# Editing a helical minibinder against a Microbacterium DUF222 protein

How do you grip a surface made largely of small or nonpolar side chains? This site on a DUF222 domain-containing protein from Microbacterium offers helices rich in alanine, leucine and threonine, a few rings and charges, and a loop with accessible backbone. A binder has to cover the greasy parts without leaving polar groups buried and unpaired.

Target sequence: MTTIDQRCADILAPATELLAATVSAGFNQTGIPSALEAARELRAVLAQGTDGISSDTYLDWHATADDMLESMIRELEQGDPVAARKILTDPRLGLHKLTIACAGMPGW

Starting minibinder, 85 residues: DDEEEEEEEDEKSGKSGSKRDLIRRFLKFYFRVRKQVKRKFRSLSKELEMKGNEEDILEIEEAALDARIILEAFFLDAIIFLAKD

Predicted starting complex, target first:
Amino acid sequence: MTTIDQRCADILAPATELLAATVSAGFNQTGIPSALEAARELRAVLAQGTDGISSDTYLDWHATADDMLESMIRELEQGDPVAARKILTDPRLGLHKLTIACAGMPGW
Amino acid sequence: DDEEEEEEEDEKSGKSGSKRDLIRRFLKFYFRVRKQVKRKFRSLSKELEMKGNEEDILEIEEAALDARIILEAFFLDAIIFLAKD
């Protein structure tokens, strides 16, 4: 069972790296391996499920987050980090809802 | 690039609401991500400098500025949402 506080703590490092690496990779493809690693790490955290998490904003994000990450990984593997960045920064399907759900927590 | 990674002197009003405190903490997250992006470009610039590849260094510096603009747009959208509640 995981609280929203613990989930945001577990996601902080891979989400931070995903943002930084994906944005950087759009301008220099040497960032693609780091972005892939962060995306896969984030998927592993999501795979632990949502038991104990009561934040509606987080749950709304989580419901489609694995599909979003899979799409990003596909674009990164095809060498298109700009497309991956557009997925990541999409206000509906990207990381916005996650950053809102965790806002104000340690590190967020 | 200048070295103003930590130059943040947010004013303090004598009153702060919970929403203002939330946005202030969220800005710290933005600066952390921005700093990490800056480090990635700095590492690349240093490698190119050691190899004497001056033209690519300039391109990397321009890209770092563009990457910061993208981050600003992303975080601005989130801040606007937080301000609405």
């Amino acid at each position: 069972m995981t609280t929203i506080d613990q989930r945001c703590a577990d996601i902080l490092a891979p989400a931070t790296e995903l943002l930084a690496a994906t944005v950087s990779a759009g301008f220099n493809q040497t960032g693609i391996p780091s972005a892939l690693e962060a995306a896969r790490e984030l998927r592993a955290v999501l795979a632990q499920g949502t038991d104990g998490i009561s934040s509606d904003t987080y749950l709304d994000w989580h419901a489609t987050a694995d599909d979003m990450l899979e799409s990003m990984i596909r674009e990164l593997e095809q060498g298109d980090p700009v497309a991956a960045r557009k997925i990541l920064t999409d206000p509906r399907l990207g990381l916005h809802k996650l950053t809102i759900a965790c806002a104000g927590m340690p590190g967020w | 690039d200048d070295e103003e990674e930590e130059e943040e002197e947010d004013e303090k009003s004598g009153k702060s609401g919970s929403k203002r405190d939330l946005i202030r903490r969220f800005l710290k997250f933005y600066f952390r991500v921005r700093k990490q992006v800056k480090r990635k470009f700095r590492s690349l610039s240093k490698e190119l400098e050691m190899k004497g590849n001056e033209e690519d260094i300039l391109e990397i510096e321009e890209a770092a500025l563009d990457a910061r603009i993208i981050l600003e747009a992303f975080f601005l959208d989130a801040i606007i949402f937080l301000a609405k509640d």

Every structure and outcome here is computed, and nothing has been measured. The binder meets the target with helix 1, which includes positions 22 to 44, and helix 2, which includes 63 to 82. Edits are always to the binder. Each trial is compared with the reference, meaning the best design so far, and edits carry forward only where stated.

## Trial 1: F26W

F26W leaves the modelled interaction about as strong as before. On helix 1, phenylalanine lies against target T99 and A103. Tryptophan adds a hydrogen bond to T99 but leaves A103, and binder R25 loses its bond to the target G104 backbone, so the gains and losses may cancel.

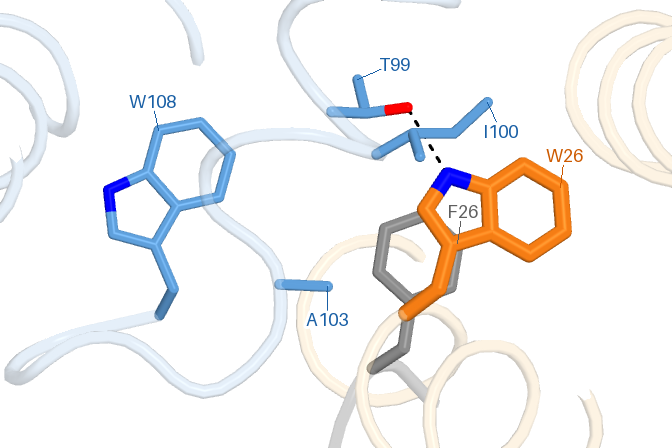
F26W, with the old side chain in gray, the new one in orange, and target T99, I100, A103 and W108 in blue. Each close-up shows one of several predicted models, with close polar atoms joined by dashes; the description keeps to bonds found in a majority of the models.

## Trial 2: D66K

D66K is predicted to stabilize the complex and becomes the reference. Both side chains reach from helix 2 to target F27, but lysine's hydrocarbon stem and positive tip probably suit an aromatic ring better than a short carboxylate does. Binder F29 also gains contact with target T16 and T99.

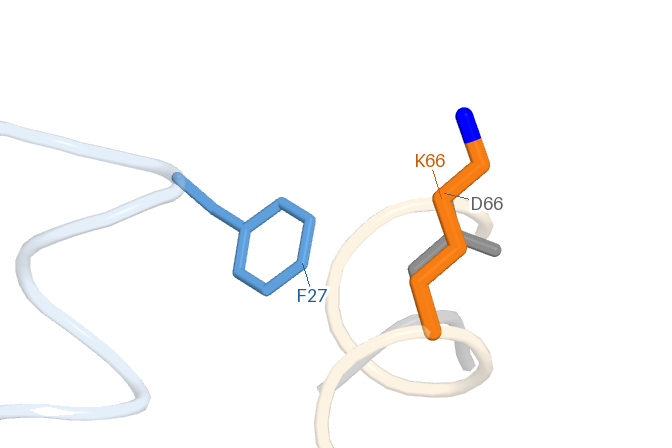
D66K beside target F27.

## Trial 3: K40W, A63Y and I70D

With K40W, A63Y and I70D, the modelled interaction gets much weaker. Binder W40 gives up the salt bridge to target E17 and moves toward S24, T30 and G31. Binder Y63 still meets target F27. Binder D70 gains a salt bridge to target R85 but places a charge against nonpolar V23 and F27, a plausible cost that this trial cannot isolate.

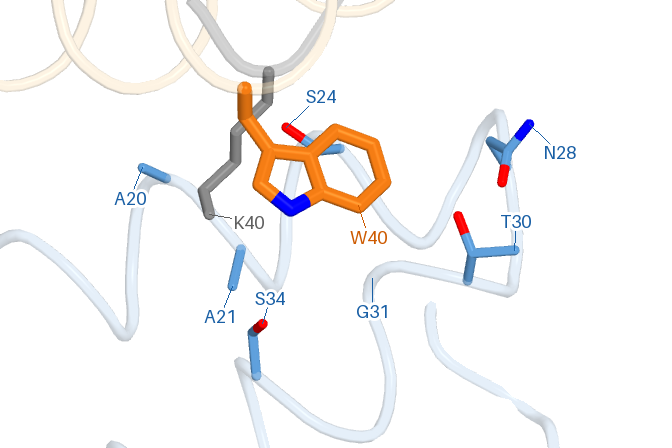
K40W with target A20, A21, S24, T30 and G31.

## Trial 4: F26H, F29R and K66L

F26H, F29R and K66L are predicted to destabilize the complex severely. The binder can no longer be placed reliably, so its new contacts are unknown. In the reference, the two phenylalanines cover target L12, T16, T99, A103 and W108, and polar replacements probably suit that patch poorly.

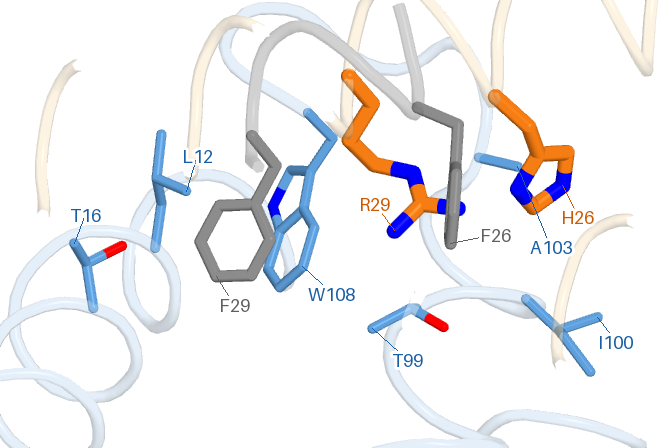
F29R and F26H near target L12, T16, T99, A103 and W108.

## Trial 5: Q36Y, D77S and A78P

Predicted stability hardly moves with Q36Y, D77S and A78P. Binder position 36 trades a hydrogen bond to target E17 for contact with T16, and position 77 stays marginal. Binder P78 sits closer to target H96 and I100 than alanine does, though proline's poor fit in helices may offset that.

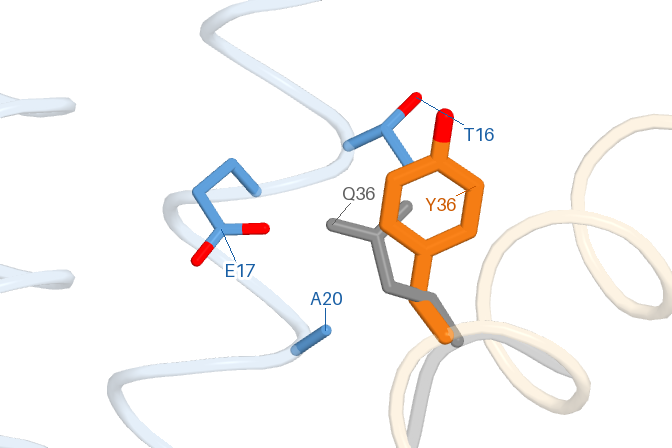
Q36Y beside target T16, E17 and A20.

## Trial 6: R32M

R32M weakens the modelled interaction. Arginine lies along target L12 and T16 and hydrogen-bonds to the G107 backbone, whereas methionine keeps only T16. Nearby, binder Q36 loses its bond to target E17. Shedding these polar links with little in return may explain the drop.

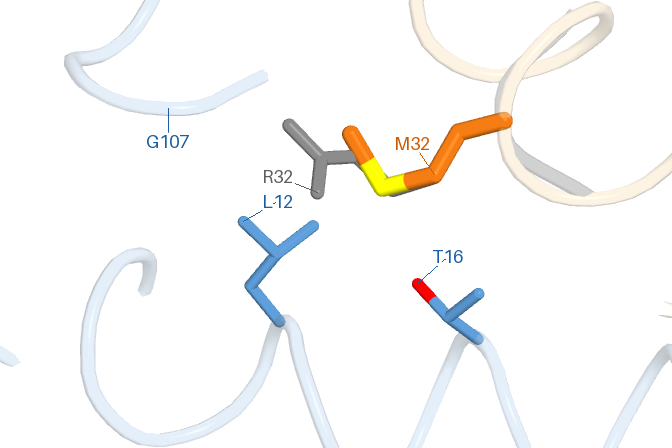
R32M with target L12, T16 and G107.

## Trial 7: K28E, F74L and L82A

Together, K28E, F74L and L82A are predicted to destabilize the complex. Binder F74 spans target L19, T89, L95, H96 and T99, with a backbone hydrogen bond to H96, while leucine reaches only T89. That underfilled space is the likeliest cause, since binder E28 retains target W108 and position 82 is peripheral either way.

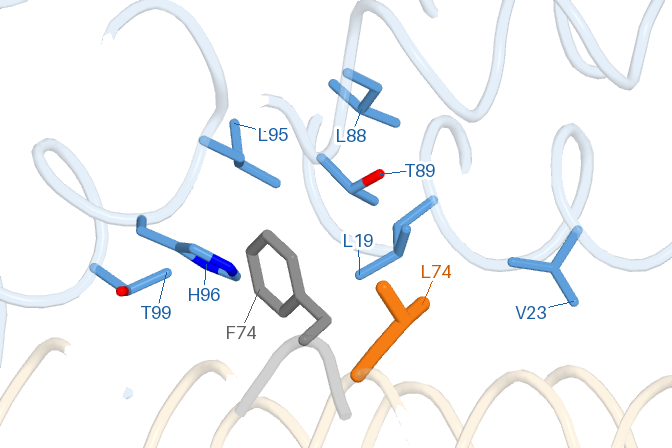
F74L among target L19, T89, L95, H96 and T99.

## Trial 8: F75R

F75R makes little difference to predicted stability. Phenylalanine touches target L19, and arginine finds no lasting partner. The ring at this position appears dispensable, perhaps because other binder residues also cover L19.

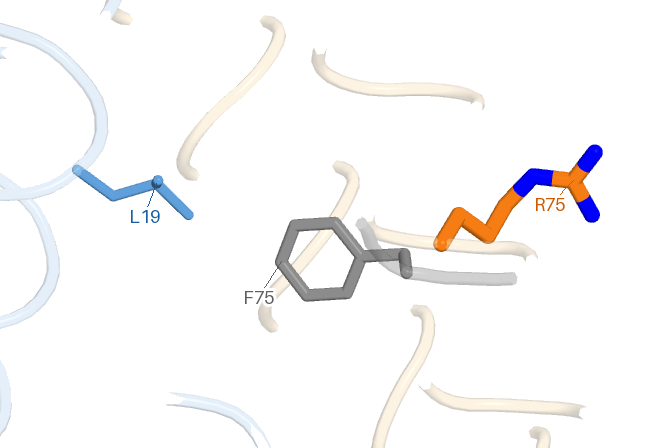
F75R near target L19.

## Trial 9: F26L, L44D and A78L

The modelled interaction holds level under F26L, L44D and A78L. Binder L26 retains target T99 and A103, and binder D44 hydrogen-bonds to target N28. Binder L78 settles against target H96, T99 and I100, but binder F74 loses its H96 bond and T99 contact, possibly offsetting the gain.

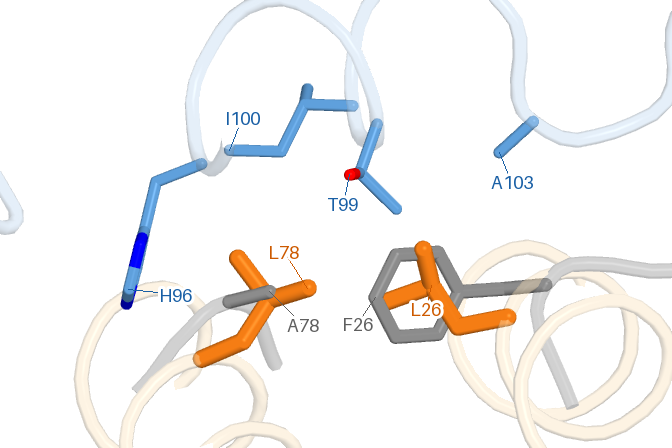
F26L and A78L with target H96, T99, I100 and A103.

## Trial 10: F29P, R32N and A67W

F29P, R32N and A67W sharply weaken the modelled interaction, leaving no trustworthy bound arrangement. Proline removes the ring that covers target L12, T16, T99 and W108, and may distort helix 1. Asparagine may fall short of target G107, and tryptophan may crowd target F27. Any of these could contribute.

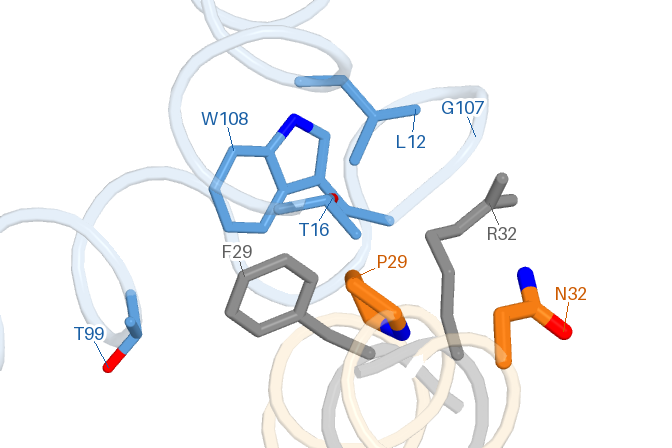
F29P and R32N, laid onto the earlier design's pose, with target L12, T16, T99, G107 and W108.

## Trial 11: K40Y

K40Y is predicted to leave stability roughly unchanged. The salt bridge to target E17 goes, but tyrosine rests against target S24, T30 and G31, hydrogen-bonding to T30 and the backbone of N28 and G31. These new partners seem to compensate.

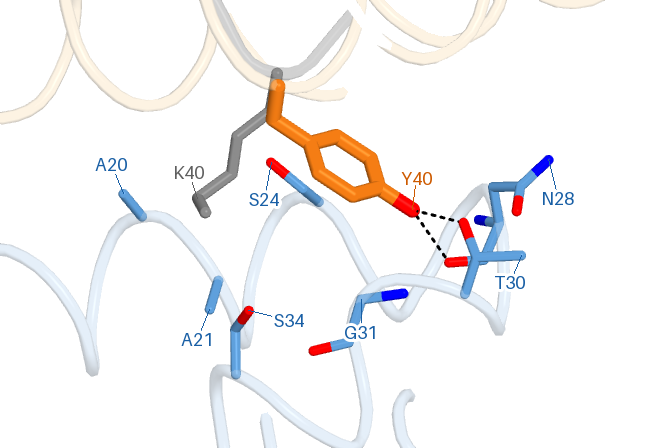
K40Y with target A20, S24, N28, T30 and G31.

## Trial 12: L22F, V37F and A63M

A large predicted destabilization follows L22F, V37F and A63M. The contacts do not explain it: binder F22 adds target I100, binder F37 adds target V23 and S24, and binder M63 keeps target F27. Binder F41 leaves F27, but does so harmlessly with K40Y. Excess bulk where the helices approach closely is one possibility.

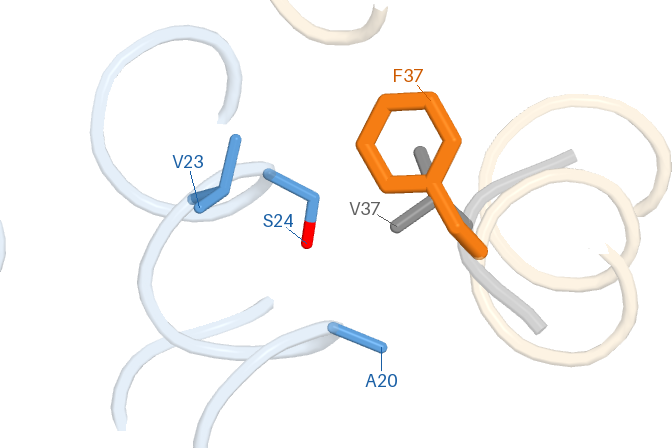
V37F against target A20, V23 and S24.

## Trial 13: R25N, V33F and A78V

R25N, V33F and A78V yield a modelled interaction much like the reference's. Binder F33 covers the same target residues as valine, T16, L19 and A20. Binder N25 loses target G104 and only grazes W108, while binder V78 closes on target H96 and T99. Small effects may balance here.

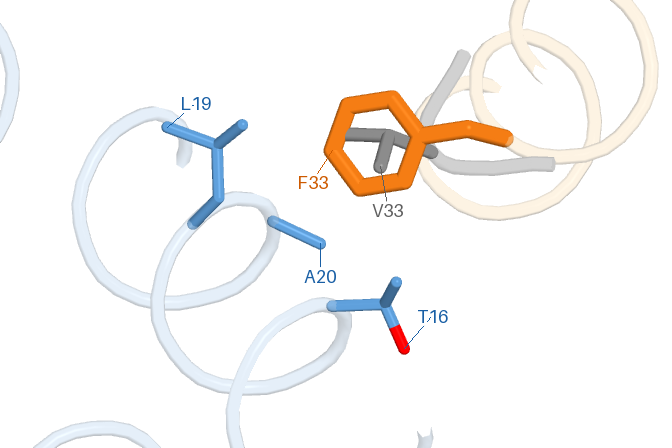
V33F over target T16, L19 and A20.

## Trial 14: F26Y

F26Y is predicted to destabilize the complex. Tyrosine keeps target T99 and A103 and hydrogen-bonds to T99. Tryptophan also bonds to T99 without penalty, so the cause may lie elsewhere: binder F29 and V33 lose target T16, and binder R32 loses target L12, suggesting a shift along helix 1.

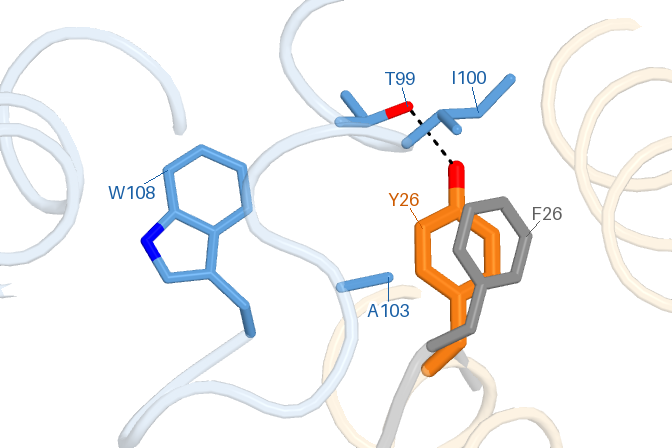
F26Y with target T99, I100, A103 and W108.

## Trial 15: D10K, Q36K and A78F

With D10K, Q36K and A78F, the modelled interaction gets stronger, and all three edits enter the reference. Binder K36 turns the hydrogen bond with target E17 into a salt bridge and adds T16. Binder F78 rests on target H96 and I100, which alanine scarcely reaches. Charge pairing and better filling are both plausible causes, though neither is isolated. Position 10, in a binder loop, has no persistent target contact before or after.

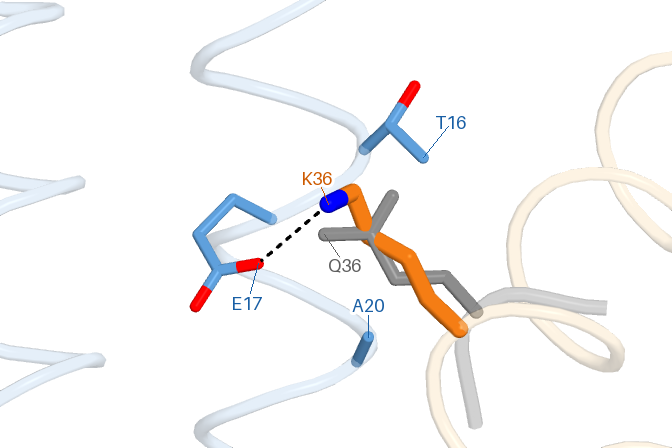
Q36K beside target T16, E17 and A20.

## Trial 16: K28R

K28R has no clear effect on predicted stability. Lysine leans on target W108, while arginine hydrogen-bonds to that residue's backbone instead, apparently an even exchange.

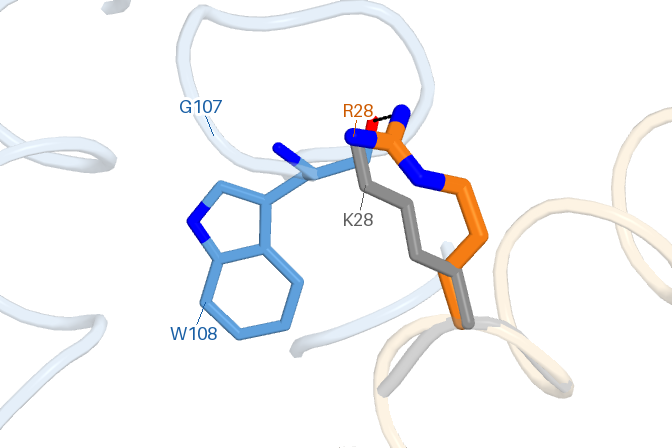
K28R near target G107 and W108.

## Trial 17: R25H, R32Q and K66M

R25H, R32Q and K66M are predicted to stabilize the complex, giving a new reference. Where binder R25 touches target A103, histidine also meets G104 and W108 and hydrogen-bonds to their backbones. Binder Q32 loses the bond to target G107, so the hold on this loop seems to pass to position 25. Binder M66 offers target F27 a flexible, nonpolar partner. The gain belongs to the edits as a set.

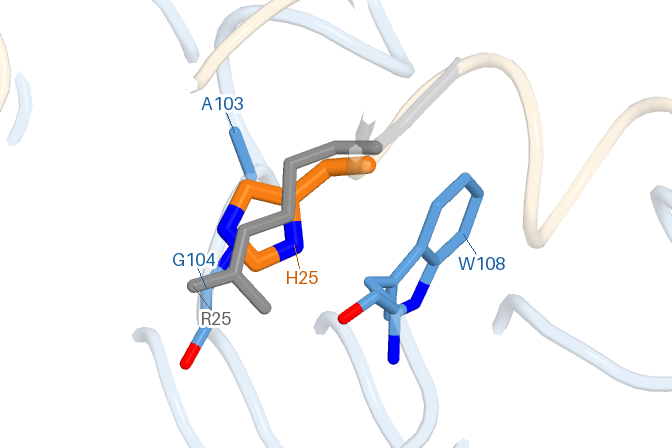
R25H with target A103, G104 and W108.

## Trial 18: F81Y

The modelled interaction is essentially unaffected by F81Y. Either ring lies against target P91 and I100, and the added hydroxyl finds no hydrogen bond on the target.

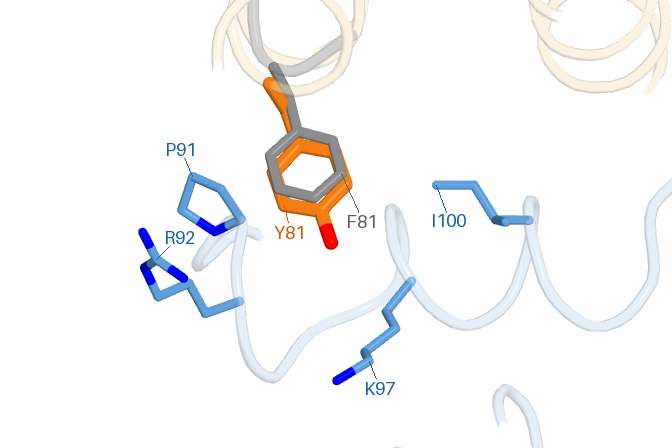
F81Y near target P91, R92, K97 and I100.

## Trial 19: H25F

H25F leaves predicted stability about where it is, so histidine stays. Phenylalanine keeps target A103 and G104 but loses W108 and the backbone hydrogen bonds. Those bonds thus seem replaceable, which cautions against crediting them for the gain in trial 17.

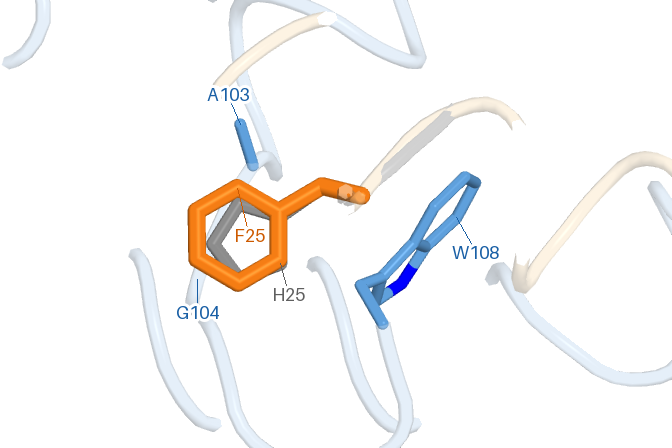
H25F with target A103, G104 and W108.

## What this target wants from a binder

The best design comes from trial 17 and carries D10K, R25H, R32Q, Q36K, D66M (by way of lysine) and A78F. Its modelled interaction is much stronger than the starting design's, and its interface is predicted with confidence.

Final sequence: DDEEEEEEEKEKSGKSGSKRDLIRHFLKFYFQVRKKVKRKFRSLSKELEMKGNEEDILEIEEAALMARIILEAFFLDFIIFLAKD

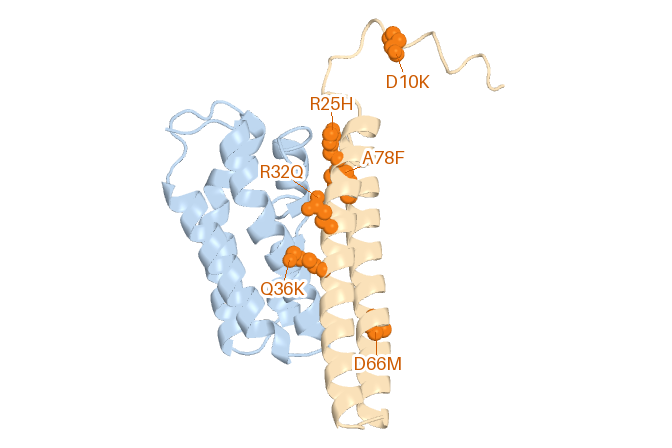
The final complex, with the target in pale blue, the binder in pale orange and side chains that differ from the start as orange spheres.

The predictions favor an aromatic core, with binder F29 reaching across target L12, L19, T99 and W108, and binder F74 against target L19, T89, L95 and H96. Every variant replacing either ring fares worse, although always alongside other edits. Binder F78 and F81 extend this surface over target I100. Around target F27, the predictions favor lysine or methionine over aspartate at binder position 66, and probably a nonpolar residue at 70.

At the edges, the favored design pairs binder K36 and K40 with target E17, though tyrosine serves equally well at 40. Histidine or phenylalanine at binder position 25 suits the target loop around G104, and positions 28, 75 and 81 tolerate the single edits tried.

The predictions argue directly against tyrosine at binder position 26 and methionine at 32. Grouped edits also cast suspicion on charge at 29 or 70, proline at 29, a smaller residue at 74, and extra bulk at 37 or 63. An added hydrogen bond or contact does not reliably improve the prediction, so check what its neighbors lose.